# A nanobody against a SnoaL-like protein from Myxococcia

The target is a SnoaL-like domain-containing protein from Myxococcia, and the sequence used here may be just one domain of it.

Target sequence: MTPHATLERFFPAMFASDRETLGTLLAKDVIWHVPPFSAERFPDLESREDVVDFLCGAGDAYYEPGSFSLEVEVQAVEEDRAVVLGLMRATTAKGSPYSNRYAFGFRFRDGAICEVWELLDSVHFESQMGSP

The binder is a nanobody (VHH) of 117 residues.

Starting sequence: EVQLVESGGGLVQPGGSLRLSCVGSGRNVFLYTMGWYRQAPGQEPEFLARINFADFTDYADSVKGRFTISRDLAKSTVYLQMDYLKPEDTAVYYCNAYMKSRGEEAWGQGTQVTVSS

Here is the predicted structure of the unmutated complex.
Amino acid sequence: MTPHATLERFFPAMFASDRETLGTLLAKDVIWHVPPFSAERFPDLESREDVVDFLCGAGDAYYEPGSFSLEVEVQAVEEDRAVVLGLMRATTAKGSPYSNRYAFGFRFRDGAICEVWELLDSVHFESQMGSP
Amino acid sequence: EVQLVESGGGLVQPGGSLRLSCVGSGRNVFLYTMGWYRQAPGQEPEFLARINFADFTDYADSVKGRFTISRDLAKSTVYLQMDYLKPEDTAVYYCNAYMKSRGEEAWGQGTQVTVSS
Repeated sequence: MTPHATLERFFPAMFASDRETLGTLLAKDVIWHVPPFSAERFPDLESREDVVDFLCGAGDAYYEPGSFSLEVEVQAVEEDRAVVLGLMRATTAKGSPYSNRYAFGFRFRDGAICEVWELLDSVHFESQMGSP
Repeated sequence: EVQLVESGGGLVQPGGSLRLSCVGSGRNVFLYTMGWYRQAPGQEPEFLARINFADFTDYADSVKGRFTISRDLAKSTVYLQMDYLKPEDTAVYYCNAYMKSRGEEAWGQGTQVTVSS
């Protein structure tokens, strides 16, 4: 499977919490680099099981299930790497609208994702998640 | 599989304070929603507080304002700070860990809290 084909399946699977499909797209030893502001709260994710658990759990922790969308603004794929920039929209778990610009970097091995860098505007994230 | 060990229970006078600790072990404990429940003899278990991996907290009305849940990721530990304790807070307190996406749940063995003069 090409890196491009893997990406076409990845975001829909992530938003659907499709554990089985995500498991087919990620390398066993995948590393997910969390946004820098999040690293103070929890570590980078260092296995396929950890990444899938996190991606499926994020919808429950932060957002209303089924509310996600990503409008891809720029995508570049070259050999074993890719960058995707887009506008993420969702409804927070408290019922408020959320939007933020995200950047994802990817490395691939044999068409599977083996490393991800996630970036977002952390000030904008915190302003929208608010206090309880 | 996640394993949980509570500590910090004991005897305290009315109006006093205690801090309970729950140490989690196992892979990815930080991804679990951690919570505290209590059960007095002859009563149903009562939910008290929970904290998810995004640090969103939820409290039962009966303890809101008196109890505070928190966690320390580096120590894989969840705390329940209990202030202004009353005799009706006397119970065995249990730590709980839950991951909805895997359908996994774990319980500690409990720690006794007794509020008495």

The site lies mainly on the target's helices, taking in Arg19, Arg41 and much of the stretch from Glu49 to Tyr62, along with a loop from Phe42 to Leu45. Both chains are numbered sequentially, so nanobody positions do not follow an antibody numbering scheme. All structures and binding effects here are model predictions, and experiments could show something different.

Each step applies one or more replacements to the best design so far and is compared with that design.

## The CDR2 edge and the polar contacts

The first step is D55L, in the binder's CDR2, where Asp55 only grazes the target's Arg41. Predicted affinity is essentially unchanged, and Asp55 stays. The leucine brushes the target's Pro132, while contacts shift elsewhere: for example, the binder's Phe30 trades Pro43 and Leu45 for Phe54. Position 55 seems too peripheral for a hydrophobic side chain to add much.

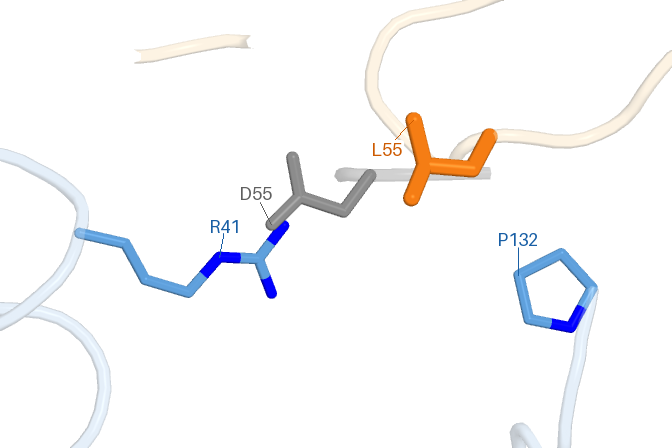
D55L near the target's Arg41 and Pro132, with the old side chain in gray, the new one in orange and target residues in blue. Only one of the repeated predictions is pictured each time, with dashes for its possible hydrogen bonds; the text goes by what most predictions agree on, which may be fewer bonds.

Next door, F56R replaces a CDR2 ring that rests on the target's Ala61 and Tyr62. This is expected to reduce affinity, so Phe56 is kept. The variant has no reliable modelled pose from which to read contacts. A charged guanidinium group is probably a poor substitute for a phenyl ring against a methyl group and an aromatic side chain.

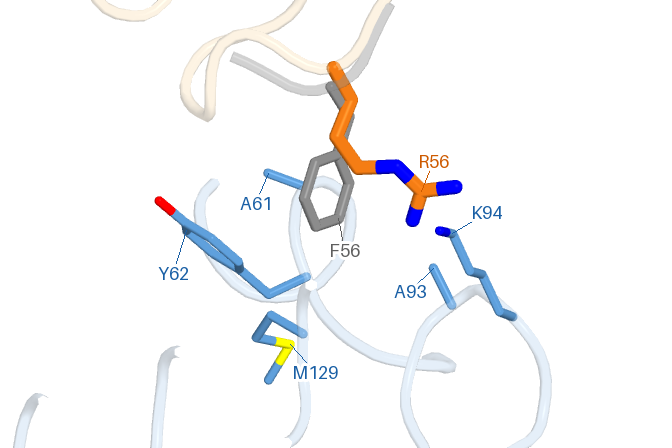
F56R with the target's Ala61, Tyr62, Ala93, Lys94 and Met129.

In CDR3, S101K replaces a serine that hydrogen-bonds to the target's Arg19 and lies against Cys56. The calculation disfavors the lysine, and it is dropped. The binder can no longer be placed with confidence. Lysine cannot accept a hydrogen bond from arginine and would bring a second positive charge close to it, which may explain the loss.

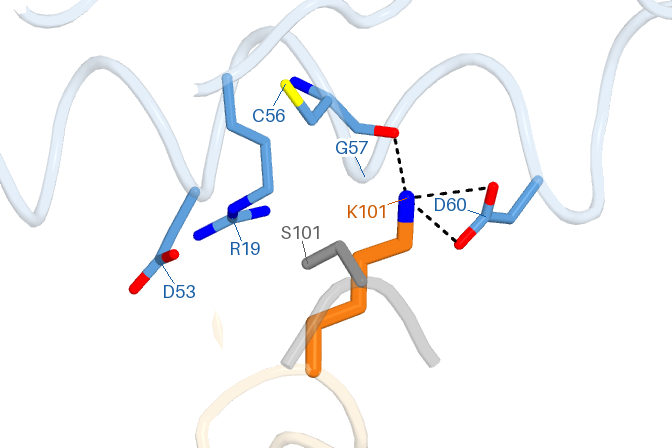
S101K among the target's Arg19, Asp53, Cys56, Gly57 and Asp60.

N28E alters a CDR1 asparagine that forms a hydrogen bond with the target's Asp50. Predicted affinity holds about level, and the design keeps Asn28. The glutamate sits near the like charge of Asp50, while the binder's framework Arg71 gains a hydrogen bond to the backbone of the target's Arg41. These effects may offset each other, or the original bond may simply contribute little.

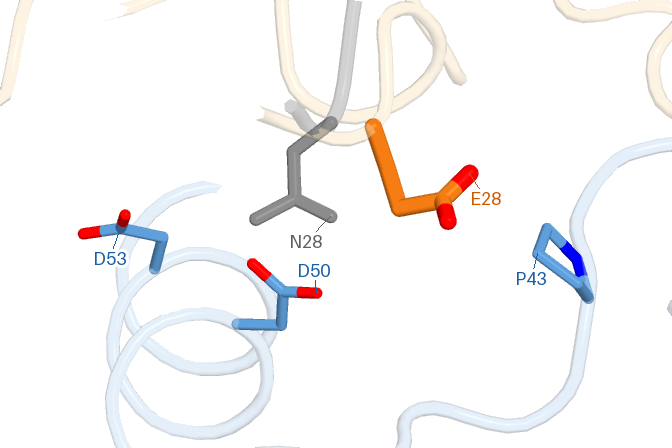
N28E beside the target's Pro43, Asp50 and Asp53.

## The helix face and its charged rim

F53M changes the CDR2 residue that lies across the target's Phe54, Gly57, Ala58 and Ala61. Predicted affinity increases sharply, and this variant becomes the best design so far. Met53 retains the contacts with Phe54, Gly57 and Ala58 and gives up Ala61, so added contacts do not account for the gain. Glycine and alanine leave the helix backbone relatively exposed, and an aliphatic chain may settle onto that shallow surface more easily than a rigid ring does.

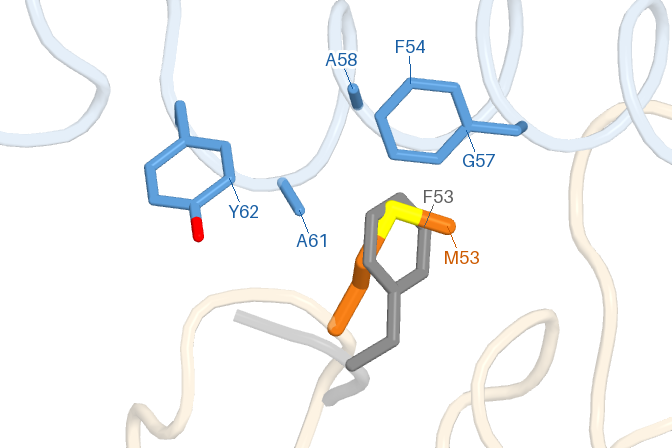
F53M against the target's Phe54, Gly57, Ala58, Ala61 and Tyr62.

D55E lengthens the CDR2 aspartate that makes only glancing contact with the target's Arg41. The calculation shows no real preference, and the replacement is not carried forward. Glu55 reaches far enough to lie against Arg41 and Pro132. As with leucine, contacts at this edge appear to matter little.

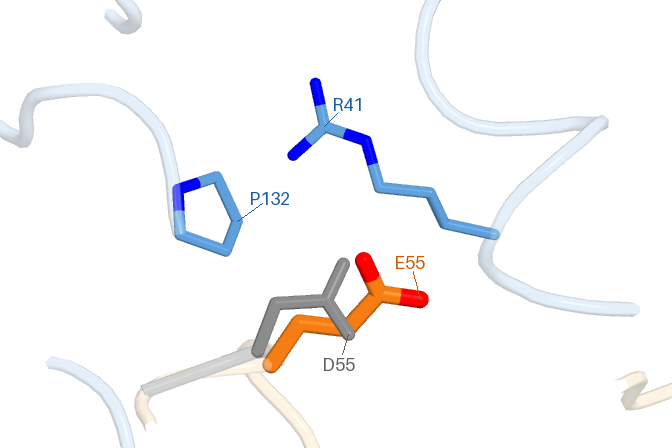
D55E with the target's Arg41 and Pro132.

S101E puts an acid in place of the CDR3 serine that hydrogen-bonds to the target's Arg19. It is expected neither to help nor to hurt, so Ser101 remains. The glutamate forms a salt bridge with Arg19 and touches both that residue and Cys56. Either side chain offers the arginine an oxygen, and the cost of stripping water from a carboxylate may cancel the benefit of its charge.

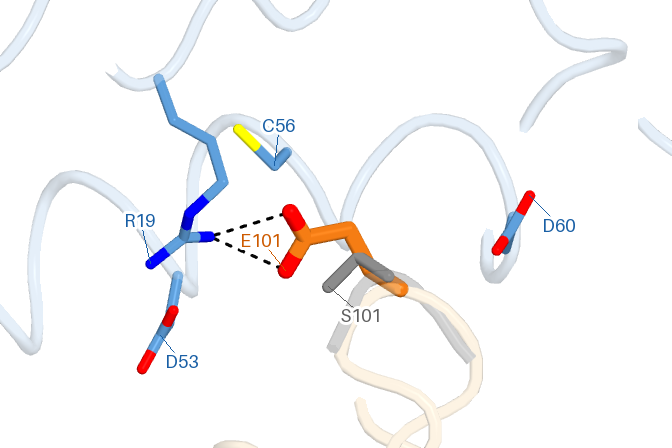
S101E near the target's Arg19, Asp53, Cys56 and Asp60.

The neighboring CDR3 residue is changed by R102V. The binder's Arg102 forms salt bridges with the target's Glu49 and Asp53, and it also lies against Arg19 despite their like charges. Predicted affinity decreases, and the arginine is retained. Valine makes only faint contact with Arg19 and Asp53, and both salt bridges are gone. Pairing with the acids apparently outweighs any repulsion from Arg19.

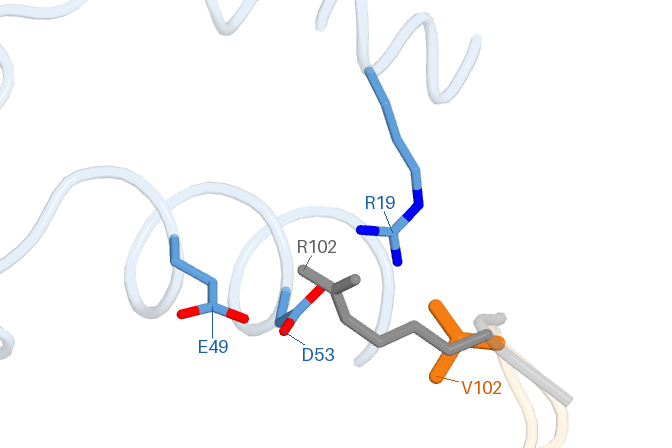
R102V with the target's Arg19, Glu49 and Asp53.

The next step combines T57A in CDR2 with M99R in CDR3. The binder's Thr57 has no consistent contact with the target, whereas Met99 leans on the target's Asp53. Together the replacements are expected to hurt badly, and neither is kept. No dependable pose emerges. A new arginine might crowd Arg102, which already pairs with Asp53, or losing the threonine might unsettle CDR2, but the two effects cannot be separated.

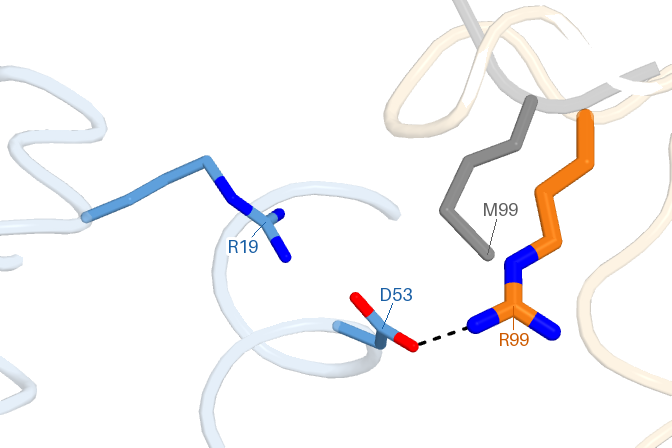
M99R near the target's Arg19 and Asp53.

## CDR1 and its neighbors around Asp50 and Phe54

F30L and L31Y change adjacent CDR1 residues. At this point the binder's Phe30 touches the target's Phe42 and Phe54, and Leu31 touches Asp50, Asp53 and Phe54. The pair is expected to enhance affinity, and both replacements enter the best design so far.

Tyr31 keeps the leucine's contacts and adds a hydrogen bond to Asp50, while Leu30 reaches only Phe42. Elsewhere, the binder's Asn52 meets Ala61, and Asp55 and Arg71 approach the target's Arg41 as Leu73 leaves it. Tyrosine plausibly suits a spot that is part aromatic and part acidic, although this step alone cannot assign the gain to either replacement.

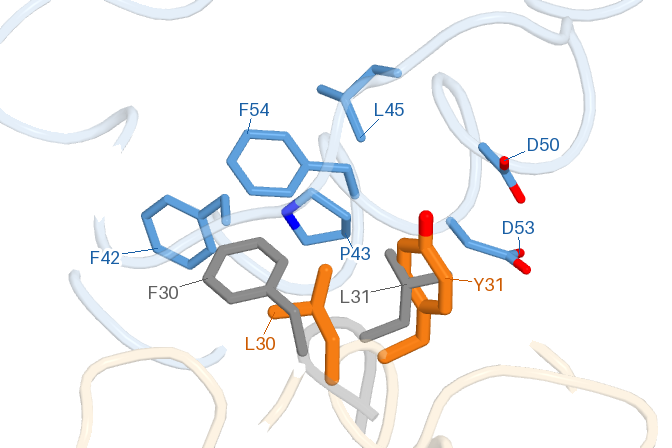
F30L and L31Y with the target's Phe42, Pro43, Leu45, Asp50, Asp53 and Phe54.

Y31K then replaces that tyrosine, which is hydrogen-bonded to the target's Asp50 and nestles against Asp53 and Phe54. The calculation strongly disfavors it, and Tyr31 stays. The model finds no convincing arrangement for the complex. Although two acids are nearby, the position probably needs a broad nonpolar surface against Phe54, which both leucine and tyrosine supply better than lysine.

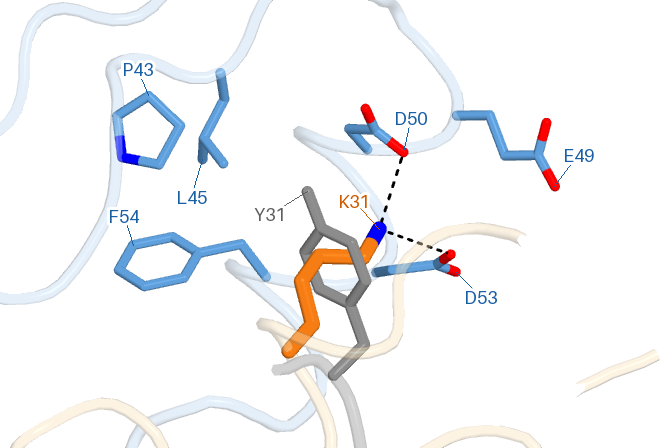
Y31K among the target's Pro43, Leu45, Glu49, Asp50, Asp53 and Phe54.

R27K in CDR1 and R102H in CDR3 replace two binder arginines at once. Arg27 forms salt bridges with the target's Glu49, Asp50 and Asp53, and Arg102 with Glu49 and Asp53. Predicted affinity decreases steeply, so both arginines are kept.

Lys27 still touches Glu49 but forms a salt bridge only with Asp50, and His102 rests on Cys56. The backbone of binder residues 100 and 101 now hydrogen-bonds to the target's Asp60, while Leu30 loses Phe42 and Tyr31 loses its packing against Asp50. Arginine's broad, charged tip can span several carboxylates, and the loss of that network is a likely cause. How much each replacement contributes is unknown.

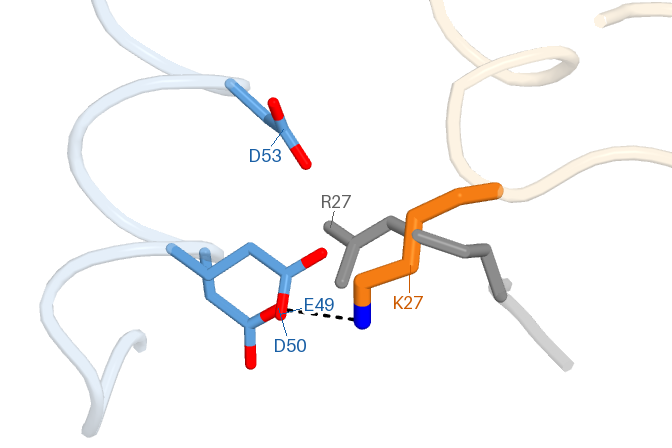
R27K facing the target's Glu49, Asp50 and Asp53.

Y31L and M53F together restore two starting residues. The binder's Tyr31 contacts the target's Asp50, Asp53 and Phe54, with a hydrogen bond to Asp50, and Met53 covers Phe42, Phe54, Gly57 and Ala58. This combination is expected to reduce affinity greatly and is set aside.

Leu31 touches the same residues without the hydrogen bond, and Phe53 exchanges Gly57 for Ala61. The binder's Asn52 also loses Ala61, and Asp55 loses a salt bridge with Arg41. The result agrees with the earlier preference for methionine over phenylalanine at position 53, though both reversions may contribute.

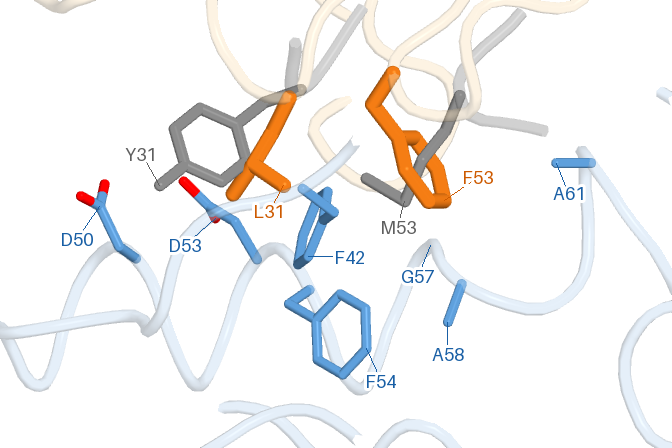
Y31L and M53F with the target's Phe42, Asp50, Asp53, Phe54, Gly57, Ala58 and Ala61.

## Packing around Tyr62, Phe42 and Cys56

A54Y enlarges a CDR2 alanine that sits against the target's Ala61 and Tyr62. A large drop in affinity is predicted, and the alanine remains. The variant yields no trustworthy pose. The simplest reading is that CDR2 approaches the helix too closely here to accommodate a ring.

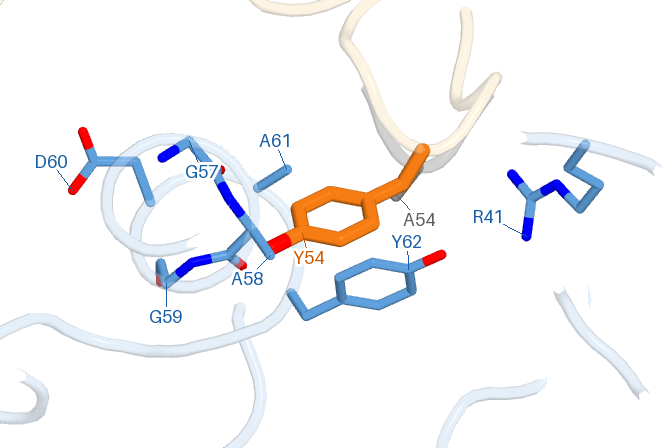
A54Y, laid onto the earlier design's pose, with the target's Arg41 and the stretch from Gly57 to Tyr62.

L30F returns phenylalanine to CDR1, where Leu30 touches only the target's Phe42. The calculation favors this replacement, making it the new best design so far. The ring contacts Phe42, Pro43 and Phe54, and probably fills this hydrophobic patch better than leucine. Meanwhile the binder's Met53 loses Phe42, and Asp55 and Arg71 move away from Arg41.

This design differs from the one with F53M alone only by L31Y. The earlier predicted gain from the paired step can therefore be credited to the tyrosine.

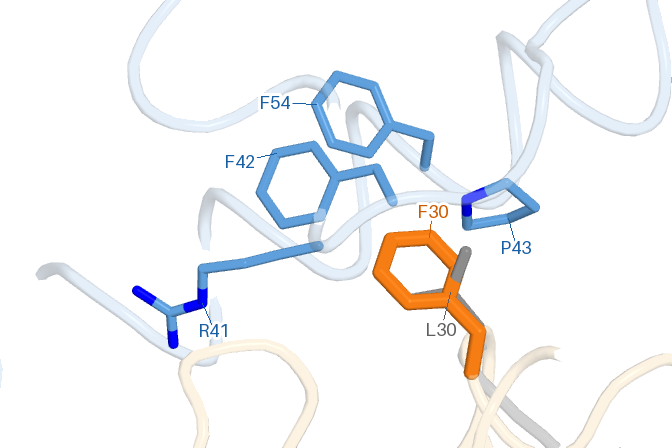
L30F with the target's Arg41, Phe42, Pro43 and Phe54.

S101R revisits the CDR3 serine, which hydrogen-bonds to the target's Arg19 and is tucked against it and Cys56. The replacement is expected to hurt severely and is discarded. As with lysine, the binder's placement becomes uncertain. Both results suggest that a long, positive side chain is unwelcome beside Arg19, whereas the long but negative glutamate is tolerated.

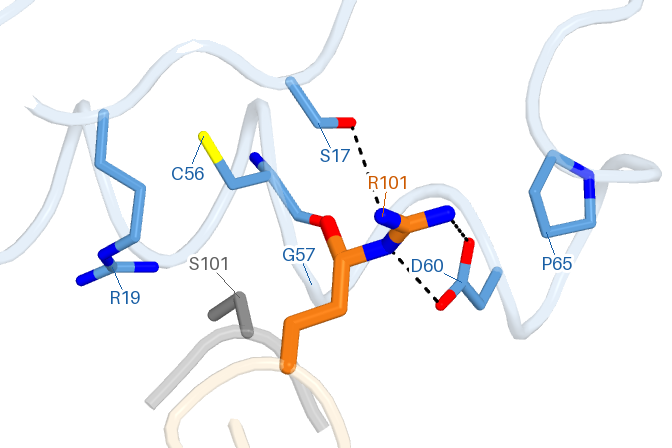
S101R among the target's Ser17, Arg19, Cys56, Gly57, Asp60 and Pro65.

S101A removes just the hydroxyl from the same serine, the group that can hydrogen-bond to the target's Arg19 beside Cys56. Predicted affinity decreases, so Ser101 is kept. Alanine scarcely reaches either target residue. Small size alone is apparently not enough: the two side chains that fare best here, serine and glutamate, both give Arg19 an oxygen to pair with.

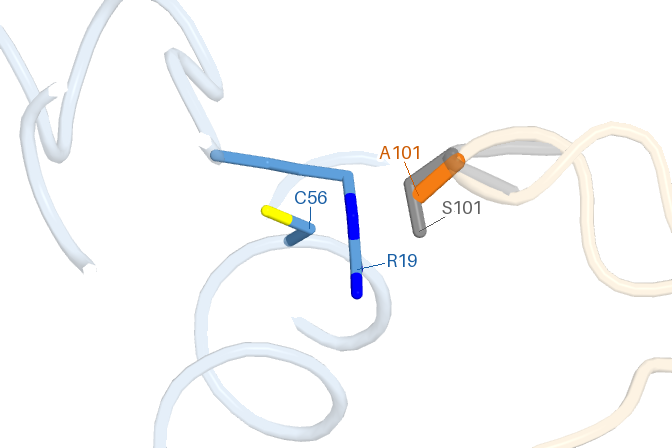
S101A with the target's Arg19 and Cys56.

M53L replaces the CDR2 methionine lying on the target's Phe54, Gly57 and Ala58. Predicted affinity stays about the same, and Met53 is retained. Leucine touches the same residues, although the binder's Ala54 loses contact with Ala61. This suggests that the position favors an aliphatic side chain of about this size, with no special need for sulfur.

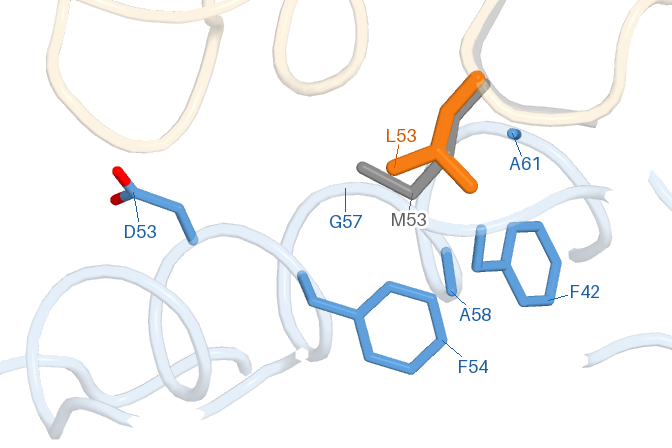
M53L with the target's Phe42, Asp53, Phe54, Gly57, Ala58 and Ala61.

## The resulting interface

The best design overall carries L31Y and F53M, with position 30 back at its original phenylalanine.

Final sequence: EVQLVESGGGLVQPGGSLRLSCVGSGRNVFYYTMGWYRQAPGQEPEFLARINMADFTDYADSVKGRFTISRDLAKSTVYLQMDYLKPEDTAVYYCNAYMKSRGEEAWGQGTQVTVSS

Its predicted affinity is far higher than that of the starting nanobody, and its interface is modelled with confidence. In this model the binder's Tyr31 lies against the target's Leu45, Asp50, Asp53 and Phe54. The hydrogen bond to Asp50 seen earlier is absent, so the tyrosine's advantage may owe as much to packing as to its hydroxyl.

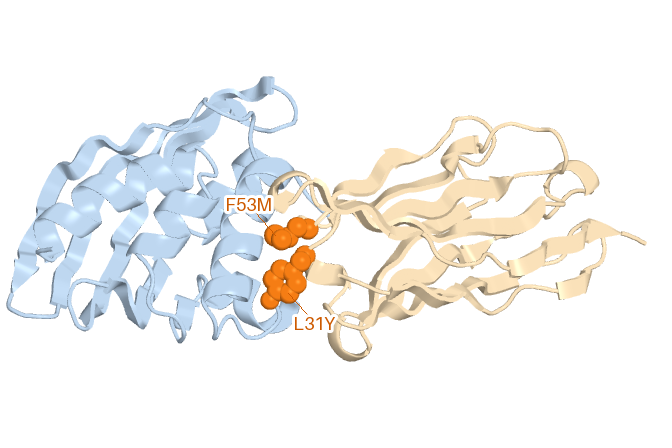
The whole final complex, with the target in pale blue, the binder in pale orange and the side chains that differ from the start as orange spheres.

## What this target wants from a binder

The predictions favor a hydrophobic center built around the target's Phe54. On the binder, that means phenylalanine at position 30 reaching toward Phe42 and Pro43, tyrosine at 31 where the nonpolar surface meets the acids, and methionine or leucine at 53 over Gly57 and Ala58. Near the target's Ala61 and Tyr62, they favor keeping the small Ala54 and the aromatic Phe56.

At the charged rim, the calculations favor the binder's Arg102 pairing with Glu49 and Asp53. Arg27 engages the same acidic cluster, though it is never replaced alone. Position 101 does best with a hydrogen-bond acceptor for the target's Arg19, either serine or glutamate. Positions 28 and 55 appear indifferent to the replacements tried.

The predictions argue against positive side chains at binder positions 31, 56 and 101, alanine at 101, a bulky ring at 54, phenylalanine at 53 and a short, uncharged residue at 102. They also disfavor T57A combined with M99R. The target's acidic patch does not make added positive charge generally useful, since every lysine or arginine introduced here belongs to a variant with lower predicted affinity.